User: I have a nanobody designed against a LytTR family transcriptional regulator from Sphingobacteriaceae.

Target: MQQLILNSKHVLVFEPSGSKIRIVVLEEGIESVCRKETLKNLKRFLTSKETKIFKGRLQLHKVNDAVEIIVKDKPIAIISTASLEKILNNLQ

Starting design: QVQLQESGGGLVQAGGSLRLSCAASGNTSGISSMGWYRQAPGKEREFVAGIYRTLPLYADSVKGRFTISRDNAKNTVYLQMNSLKPEDTAVYYCAAYNSALGDLYWGQGTQVTVSS

Predicted complex (target, then binder):
Amino acid sequence: MQQLILNSKHVLVFEPSGSKIRIVVLEEGIESVCRKETLKNLKRFLTSKETKIFKGRLQLHKVNDAVEIIVKDKPIAIISTASLEKILNNLQ
Amino acid sequence: QVQLQESGGGLVQAGGSLRLSCAASGNTSGISSMGWYRQAPGKEREFVAGIYRTLPLYADSVKGRFTISRDNAKNTVYLQMNSLKPEDTAVYYCAAYNSALGDLYWGQGTQVTVSS
Repeated sequence: MQQLILNSKHVLVFEPSGSKIRIVVLEEGIESVCRKETLKNLKRFLTSKETKIFKGRLQLHKVNDAVEIIVKDKPIAIISTASLEKILNNLQ
Repeated sequence: QVQLQESGGGLVQAGGSLRLSCAASGNTSGISSMGWYRQAPGKEREFVAGIYRTLPLYADSVKGRFTISRDNAKNTVYLQMNSLKPEDTAVYYCAAYNSALGDLYWGQGTQVTVSS
């Protein structure tokens, strides 16, 4: 399980879930939203020209060298693409 | 549905300790996280501590004094409260999130009173 503190209220968690990665946003210690995706597709998103991945309550939007985290249609944090790549490499 | 039952509240002098328990029953297999919130009279409910799987998280006001732990076999979360202060006086509520059902559940609350 890998984690990234986003701000005073939010933590981003990546955990193995079968053949996929379960991506979870915690709000004040409690799960708010989640999404499952393959590690392969997550890595592909980082290097592709597509600016958005996922539809629904959790979305990731690329902006330059950063990734904006959208929860329930609200941007809650921005992290660097490098930070996300490092997390994904540690899940291999 | 999930039912939550808090216990362990009471009256204690400042500097003392209490241990709260929250037992979950019903459809407990999907519970991914449990936590504690508190509400003092005339104030909004505030986060105290939470545990996602085995990852504990704390409000700044309780770090180093309170410890959250979880016994999955008993479907129970505990809050060990040390070095209690009068400002810790509140009704303490247990919460649990069931990721399979997509719902957040609340207990009825237990009173903690810290006298000076």

How does it sit?

Reply: Every structure and binding effect I describe is a computational prediction, with nothing measured. Numbering is sequential along each chain, without an antibody scheme.

The nanobody lies against the target's strands and the loop at Glu28 and Gly29. In CDR2, binder Tyr52 packs against target Met1, Glu15, Val24 and Leu26 and hydrogen-bonds to Glu15 and Arg22. Binder Arg53 forms a salt bridge with Glu15, while Leu55 and Leu57 reach target Gln3, Val11 and Gly29. Binder Ser32 and Ser33 in CDR1, Tyr97 in CDR3, and framework Tyr37 and Phe47 cover target Glu28 through Glu31.

Each variant edits the binder and is compared with the template, the best design so far.

User: Consider Gly30Ser in CDR1 with Asp103Glu in CDR3, where neither residue has a steady target contact. Does the pair raise, lower or preserve binding?

Reply: It preserves predicted binding, so the template stays. The new side chains also make no lasting contact, which probably explains the tolerance.

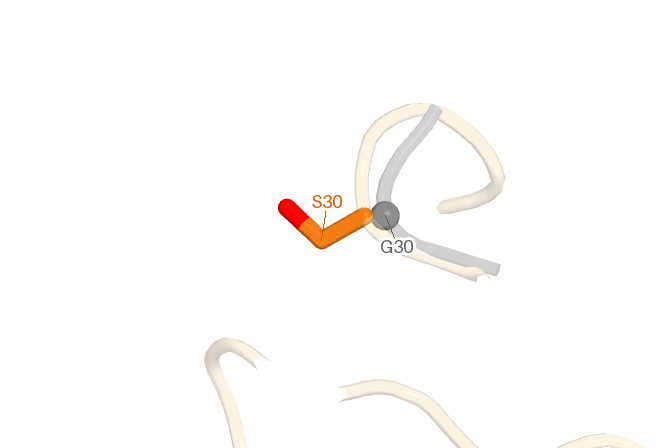
The Gly30Ser site has no target residue close enough to draw; close-ups show old side chains in gray, new ones in orange and target residues in blue. Each close-up shows one of several predicted models, with close polar atoms joined by dashes; the text counts only contacts that most of the models share.

User: Ser32 hydrogen-bonds to target Glu31, and Tyr52 both packs and hydrogen-bonds around target Glu15. Would Ser32Asp with Tyr52Arg give the target a stronger partner?

Reply: No, a far weaker one is predicted, with no reliable pose. Aspartate may repel Glu31, while arginine gives up the aromatic ring and brings positive charge near target Arg22. Either could be responsible.

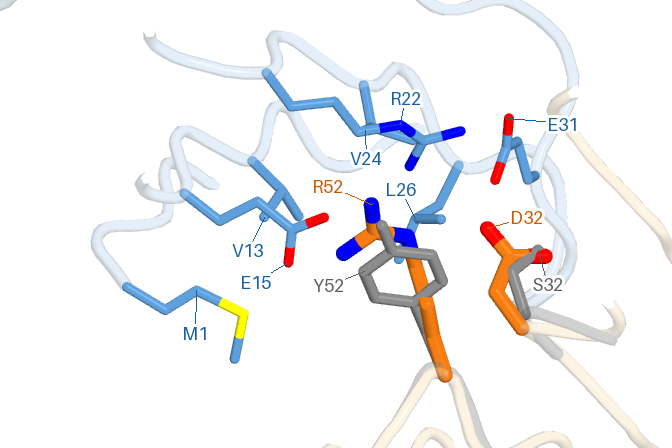
Tyr52Arg and Ser32Asp, overlaid on the template's pose, with target Glu15, Arg22, Val24, Leu26 and Glu31.

User: Met34 in CDR1 only grazes target Ile30. Would you keep or drop a variant pairing Met34Leu with Tyr52Thr, at that same tyrosine?

Reply: Drop it; predicted binding suffers badly, and the binder has no convincing placement. Threonine keeps a hydroxyl but is probably too short to cover the tyrosine's patch, though the leucine may contribute.

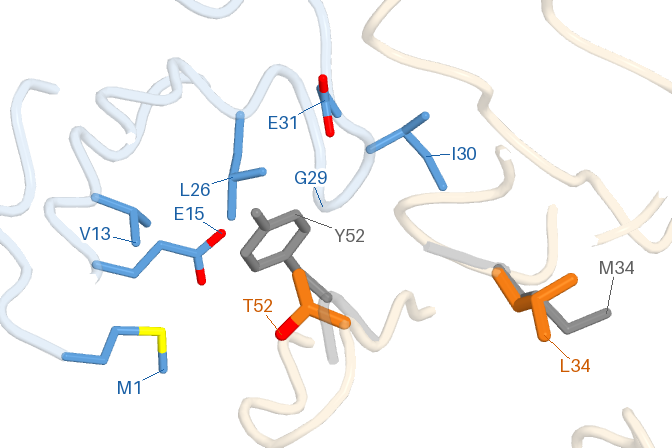
Tyr52Thr and Met34Leu, overlaid on the template's pose, with target Met1, Glu15, Leu26 and Ile30.

User: Gly102 in CDR3 makes no steady contact. True or false: Gly102Lys with Met34Asn, at the edge of target Ile30, would favor binding.

Reply: True, by prediction, and this becomes the template. Asn34 brushes target Gly29 and Ile30, and Lys102 lies near target Arg57, a like charge. Neither explains the gain, but binder Ser99 now hydrogen-bonds to target Arg22 and Glu31, so the pair may help indirectly by settling CDR3.

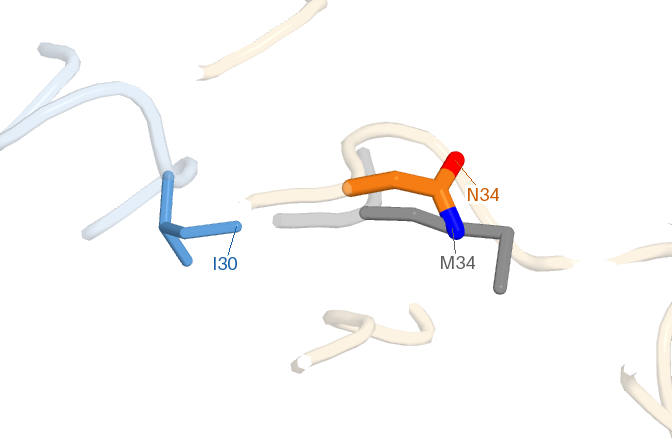
Met34Asn beside target Ile30.

User: Ser29 in CDR1 has no lasting contact. After Ser29Phe, does the binder hold the target more or less avidly?

Reply: Apparently neither; modelled binding looks unchanged, and the edit is not carried forward. The ring finds no target surface to settle on.

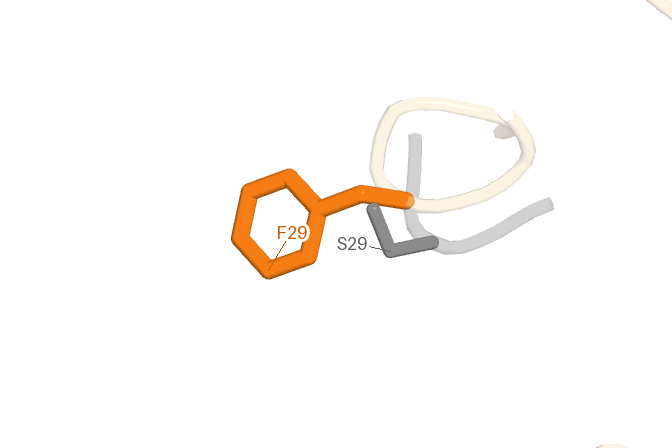
The Ser29Phe site, with no target residue near enough to draw.

User: Arg53 pairs with target Glu15, rests on Met1 and lies near the like-charged Arg22. Tyr97 packs against target Ile30 and Glu31. Could Arg53Asn with Tyr97Arg cost the binder some grip?

Reply: Yes, the predicted grip loosens greatly. Asn53 hydrogen-bonds to Glu15, but without the salt bridge or Met1 packing. Arg97 still lies against Ile30 and Glu31 and adds a bond to the Glu31 backbone. That bond apparently cannot make up for the lost charge pair, the lost ring, or both.

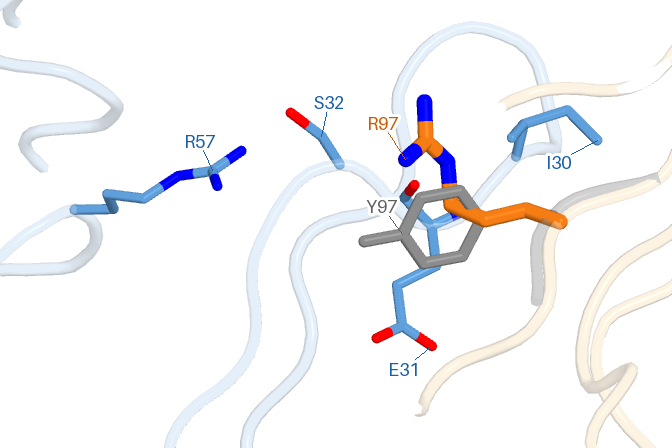
Tyr97Arg with target Ile30, Glu31, Ser32 and Arg57.

User: Ser33 touches target Ile30 and hydrogen-bonds to the Glu31 backbone, the same residues Tyr97 covers. Does Ser33Pro with Tyr97Ile raise, lower or preserve binding?

Reply: It lowers predicted binding sharply, leaving no dependable pose. Proline cannot donate a hydrogen bond and isoleucine lacks a flat ring, so both may spoil the fit along this strand.

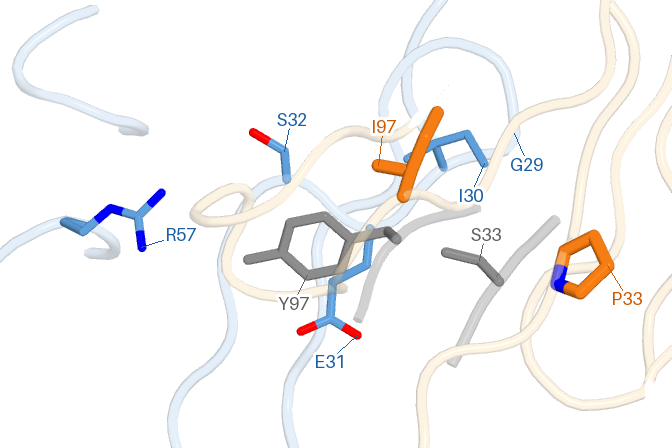
Tyr97Ile and Ser33Pro, overlaid on the template's pose, with target Gly29, Ile30 and Glu31.

User: Pro56 in CDR2 has no steady target contact. Does Pro56Leu make a stronger partner than the template?

Reply: Yes, a stronger partner is predicted, and it becomes the template. Leu56 makes no steady contact either, so contacts do not explain this. Removing proline's backbone constraint might help neighboring Leu55 and Leu57 settle.

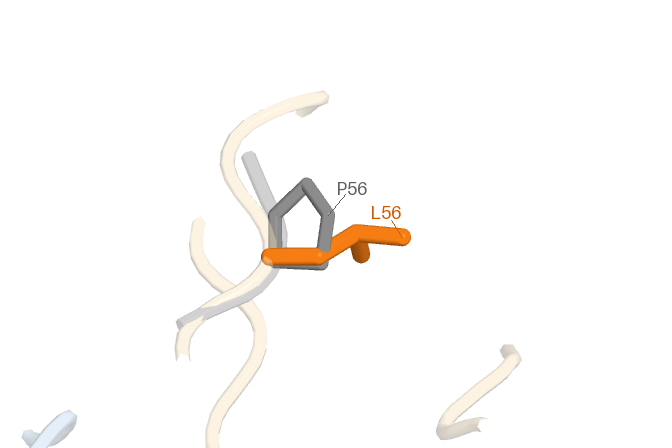
The Pro56Leu site, with no target residue within drawing range.

User: In CDR2, Ile51 skims target Gly29 and Leu57 packs against target Val11. Keep or drop Ile51Thr with Leu57His?

Reply: Drop it; predicted binding suffers. Thr51 still skims Gly29, while His57 rests on Gly29 instead of Val11. Target Met1 also trades binder Tyr52 for Leu55. Losing the hydrophobic match with Val11 is a plausible cause, though the edits are not separated.

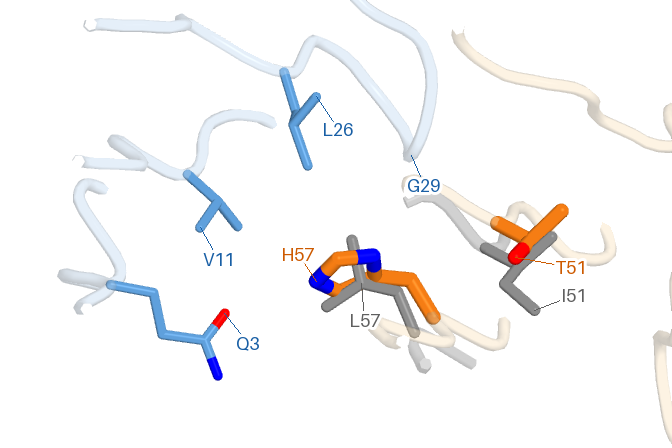
Leu57His and Ile51Thr with target Gln3, Val11, Leu26 and Gly29.

User: Thr54 in CDR2 just reaches target Met1, and Tyr97 covers target Ile30 and Glu31. True or false: Thr54Asp with Tyr97Leu would favor binding.

Reply: False; it is predicted to disfavor binding heavily, and the pose becomes uncertain. Leucine may be another poor substitute for the ring, though aspartate also adds negative charge to a loop facing target Glu15.

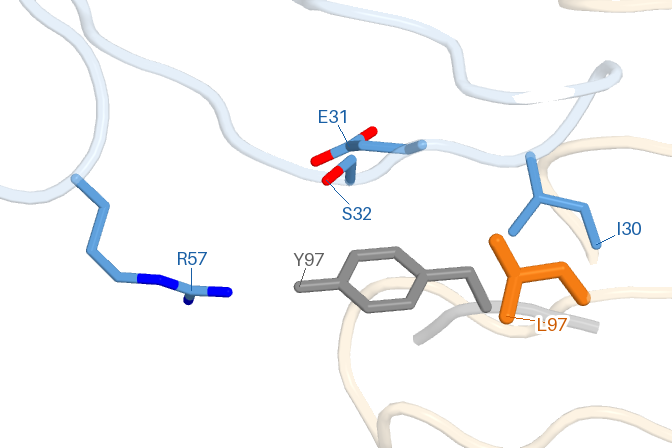
Tyr97Leu with target Ile30, Glu31, Ser32 and Arg57.

User: Leu55 in CDR2 now lightly touches target Met1, Gln3, Val11, Val13 and Leu26, and Leu57 leans on Val11. Is binding more or less avid after Leu55Lys with Leu57Val?

Reply: Much less avid, the prediction suggests, with no trustworthy pose. Lysine puts a charge against a mostly hydrophobic patch, and the shorter valine may fall short of Val11.

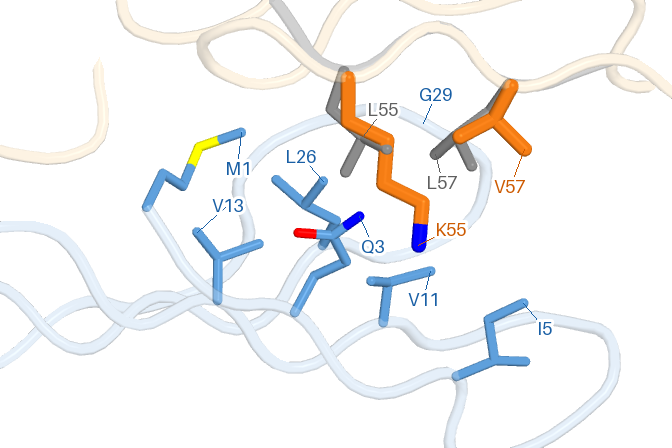
Leu55Lys and Leu57Val, overlaid on the template's pose, with target Met1, Gln3, Val11, Val13 and Leu26.

User: Ser29 makes no steady contact, and Ser32 bonds to target Glu31. Could Ser29Phe with Ser32Thr loosen the grip?

Reply: No, the computed grip stays about as before, and so does the template. Thr32 keeps a hydroxyl and the Glu31 bond, while Phe29 again finds no partner.

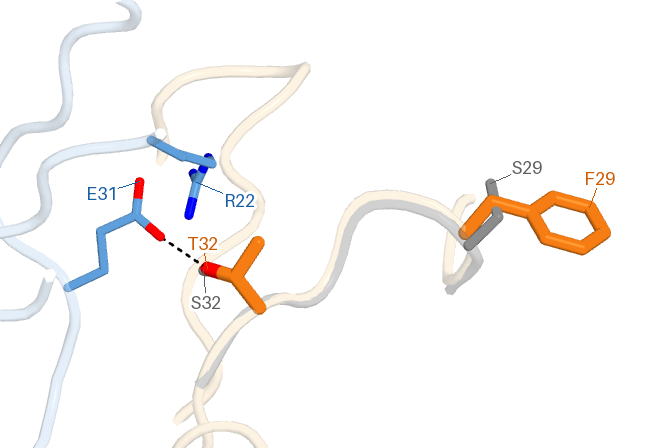
Ser32Thr and Ser29Phe with target Arg22 and Glu31.

User: Consider Leu55Asp alone, replacing those light contacts around target Val11, Val13 and Leu26. Does it raise, lower or preserve binding?

Reply: It lowers predicted binding severely, and no clear pose emerges. Here a single edit is responsible. Together with the lysine variant, it suggests this patch resists either charge, probably because a charged group would shed water without finding a partner.

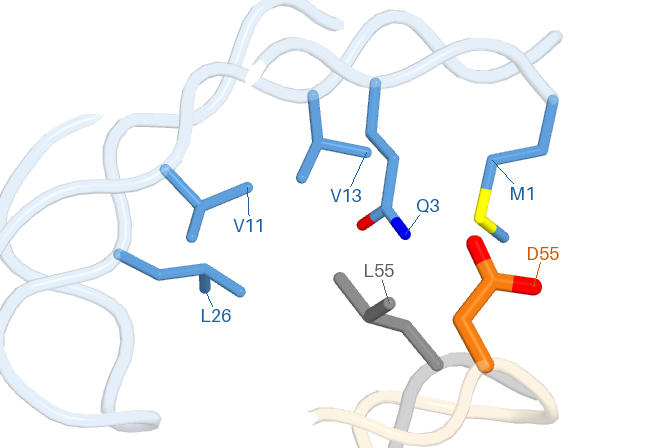
Leu55Asp with target Met1, Gln3, Val11, Val13 and Leu26.

User: Ser33 meets target Ile30 and the Glu31 backbone, while Arg53 packs on target Met1 and Glu15 and makes its salt bridge. Would Ser33Val with Arg53Lys give a stronger partner?

Reply: No, a much weaker one is expected. Lys53 keeps the salt bridge but loses the packing, and Val33 makes no steady contact. Binder Ser32, Tyr37 and Tyr52 lose contacts with target Glu31, Ile30 and Met1, respectively, although binder Leu104 gains one with Ile30. Preserving the charge is not enough here, perhaps because position 33 needs a polar side chain or arginine's shape matters.

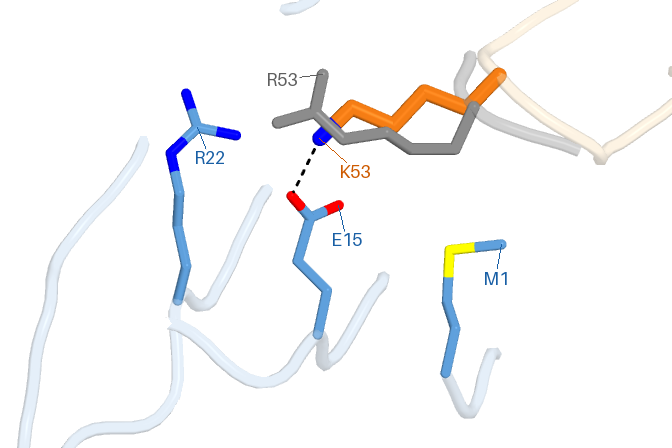
Arg53Lys with target Met1, Glu15 and Arg22.

User: Ser32 bonds to target Glu31, and Ser33 bonds to its backbone while touching Ile30. Keep or drop Ser32Val with Ser33Asn?

Reply: Keep it; predicted binding improves, making this the template. Asn33 hydrogen-bonds to the backbone of both target Gly29 and Glu31 and still packs against Ile30. Val32 has no steady contact, and binder Ser99 loses its bond to target Arg22. The added backbone bond may outweigh those losses, though neither edit appears alone.

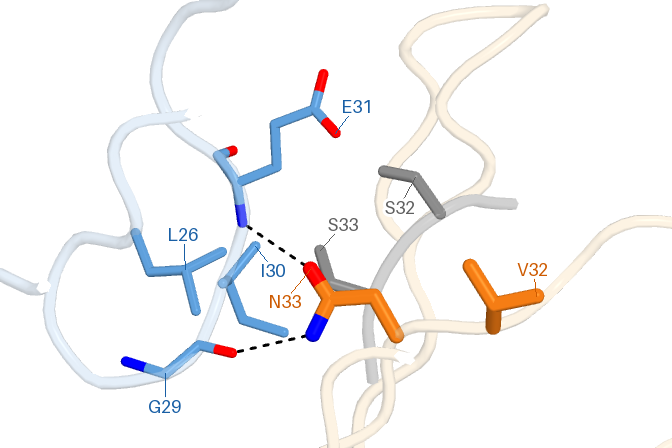
Ser33Asn and Ser32Val with target Leu26, Gly29, Ile30 and Glu31.

User: Tyr52 now covers target Met1, Val13, Glu15, Val24 and Leu26 and bonds to Glu15 and Arg22, while Arg53 holds Met1 and Glu15. True or false: Tyr52Ile with Arg53Tyr would favor binding.

Reply: False; modelled binding falls steeply, with no credible pose, so the template stands. Isoleucine cannot make the tyrosine's side-chain hydrogen bonds, and tyrosine cannot form the salt bridge, which probably leaves Glu15 poorly partnered.

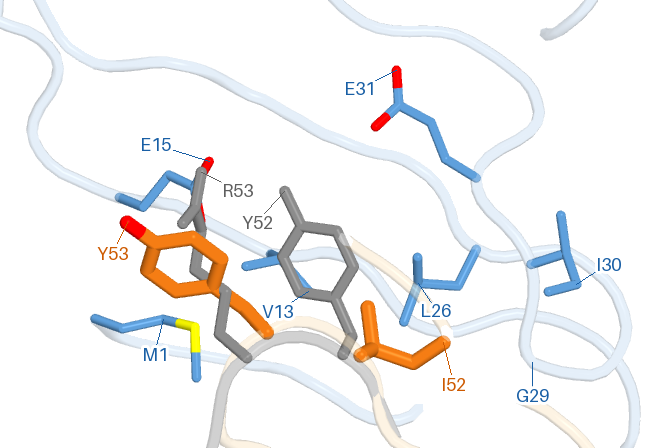
Tyr52Ile and Arg53Tyr, overlaid on the template's pose, with target Met1, Val13, Glu15 and Leu26.

User: Which design is best overall?

Reply: The one carrying Ser32Val, Ser33Asn, Met34Asn, Pro56Leu and Gly102Lys. It is predicted to bind far better than the start, with a confidently modelled interface.

Final design: QVQLQESGGGLVQAGGSLRLSCAASGNTSGIVNNGWYRQAPGKEREFVAGIYRTLLLYADSVKGRFTISRDNAKNTVYLQMNSLKPEDTAVYYCAAYNSALKDLYWGQGTQVTVSS

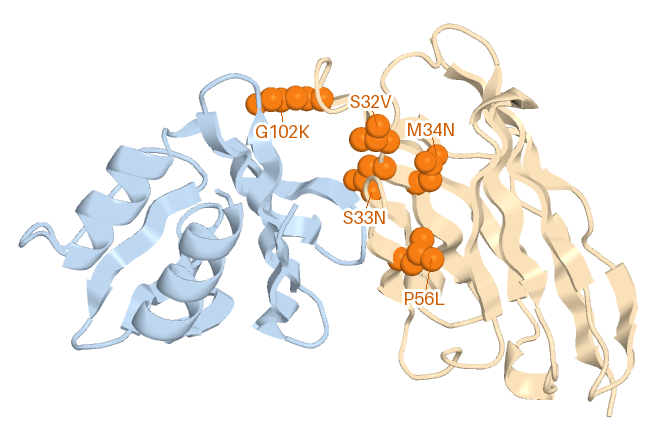
The whole final complex, with the target pale blue, the binder pale orange and side chains that differ from the start as orange spheres.

User: What does this target want from a binder?

Reply: On the strands, the predictions favor binder Tyr52, combining a ring for the patch around target Val13, Val24 and Leu26 with a hydroxyl for Glu15 and Arg22. They favor Arg53 for packing and pairing with Glu15, and hydrophobic leucines at binder 55 and 57, near target Gln3 and Val11.

Along target Glu28 through Glu31, they favor backbone hydrogen bonds and packing around Ile30. Binder Asn33 and Tyr37 supply both, Phe47 and Tyr97 add aromatic packing, and Ser99 bonds to Glu31. Binder 32 can do without its hydrogen bond, at least beside Asn33. Leu56 and the Asn34 and Lys102 pair seem to help indirectly, while the edits at binder 29, 30 and 103 make little difference.

The predictions argue against charge at binder 55, proline or valine at 33, and replacing Tyr52, Arg53, Leu57 or Tyr97. Of these warnings, only aspartate at 55 rests on a single edit; the others are inferred from pairs.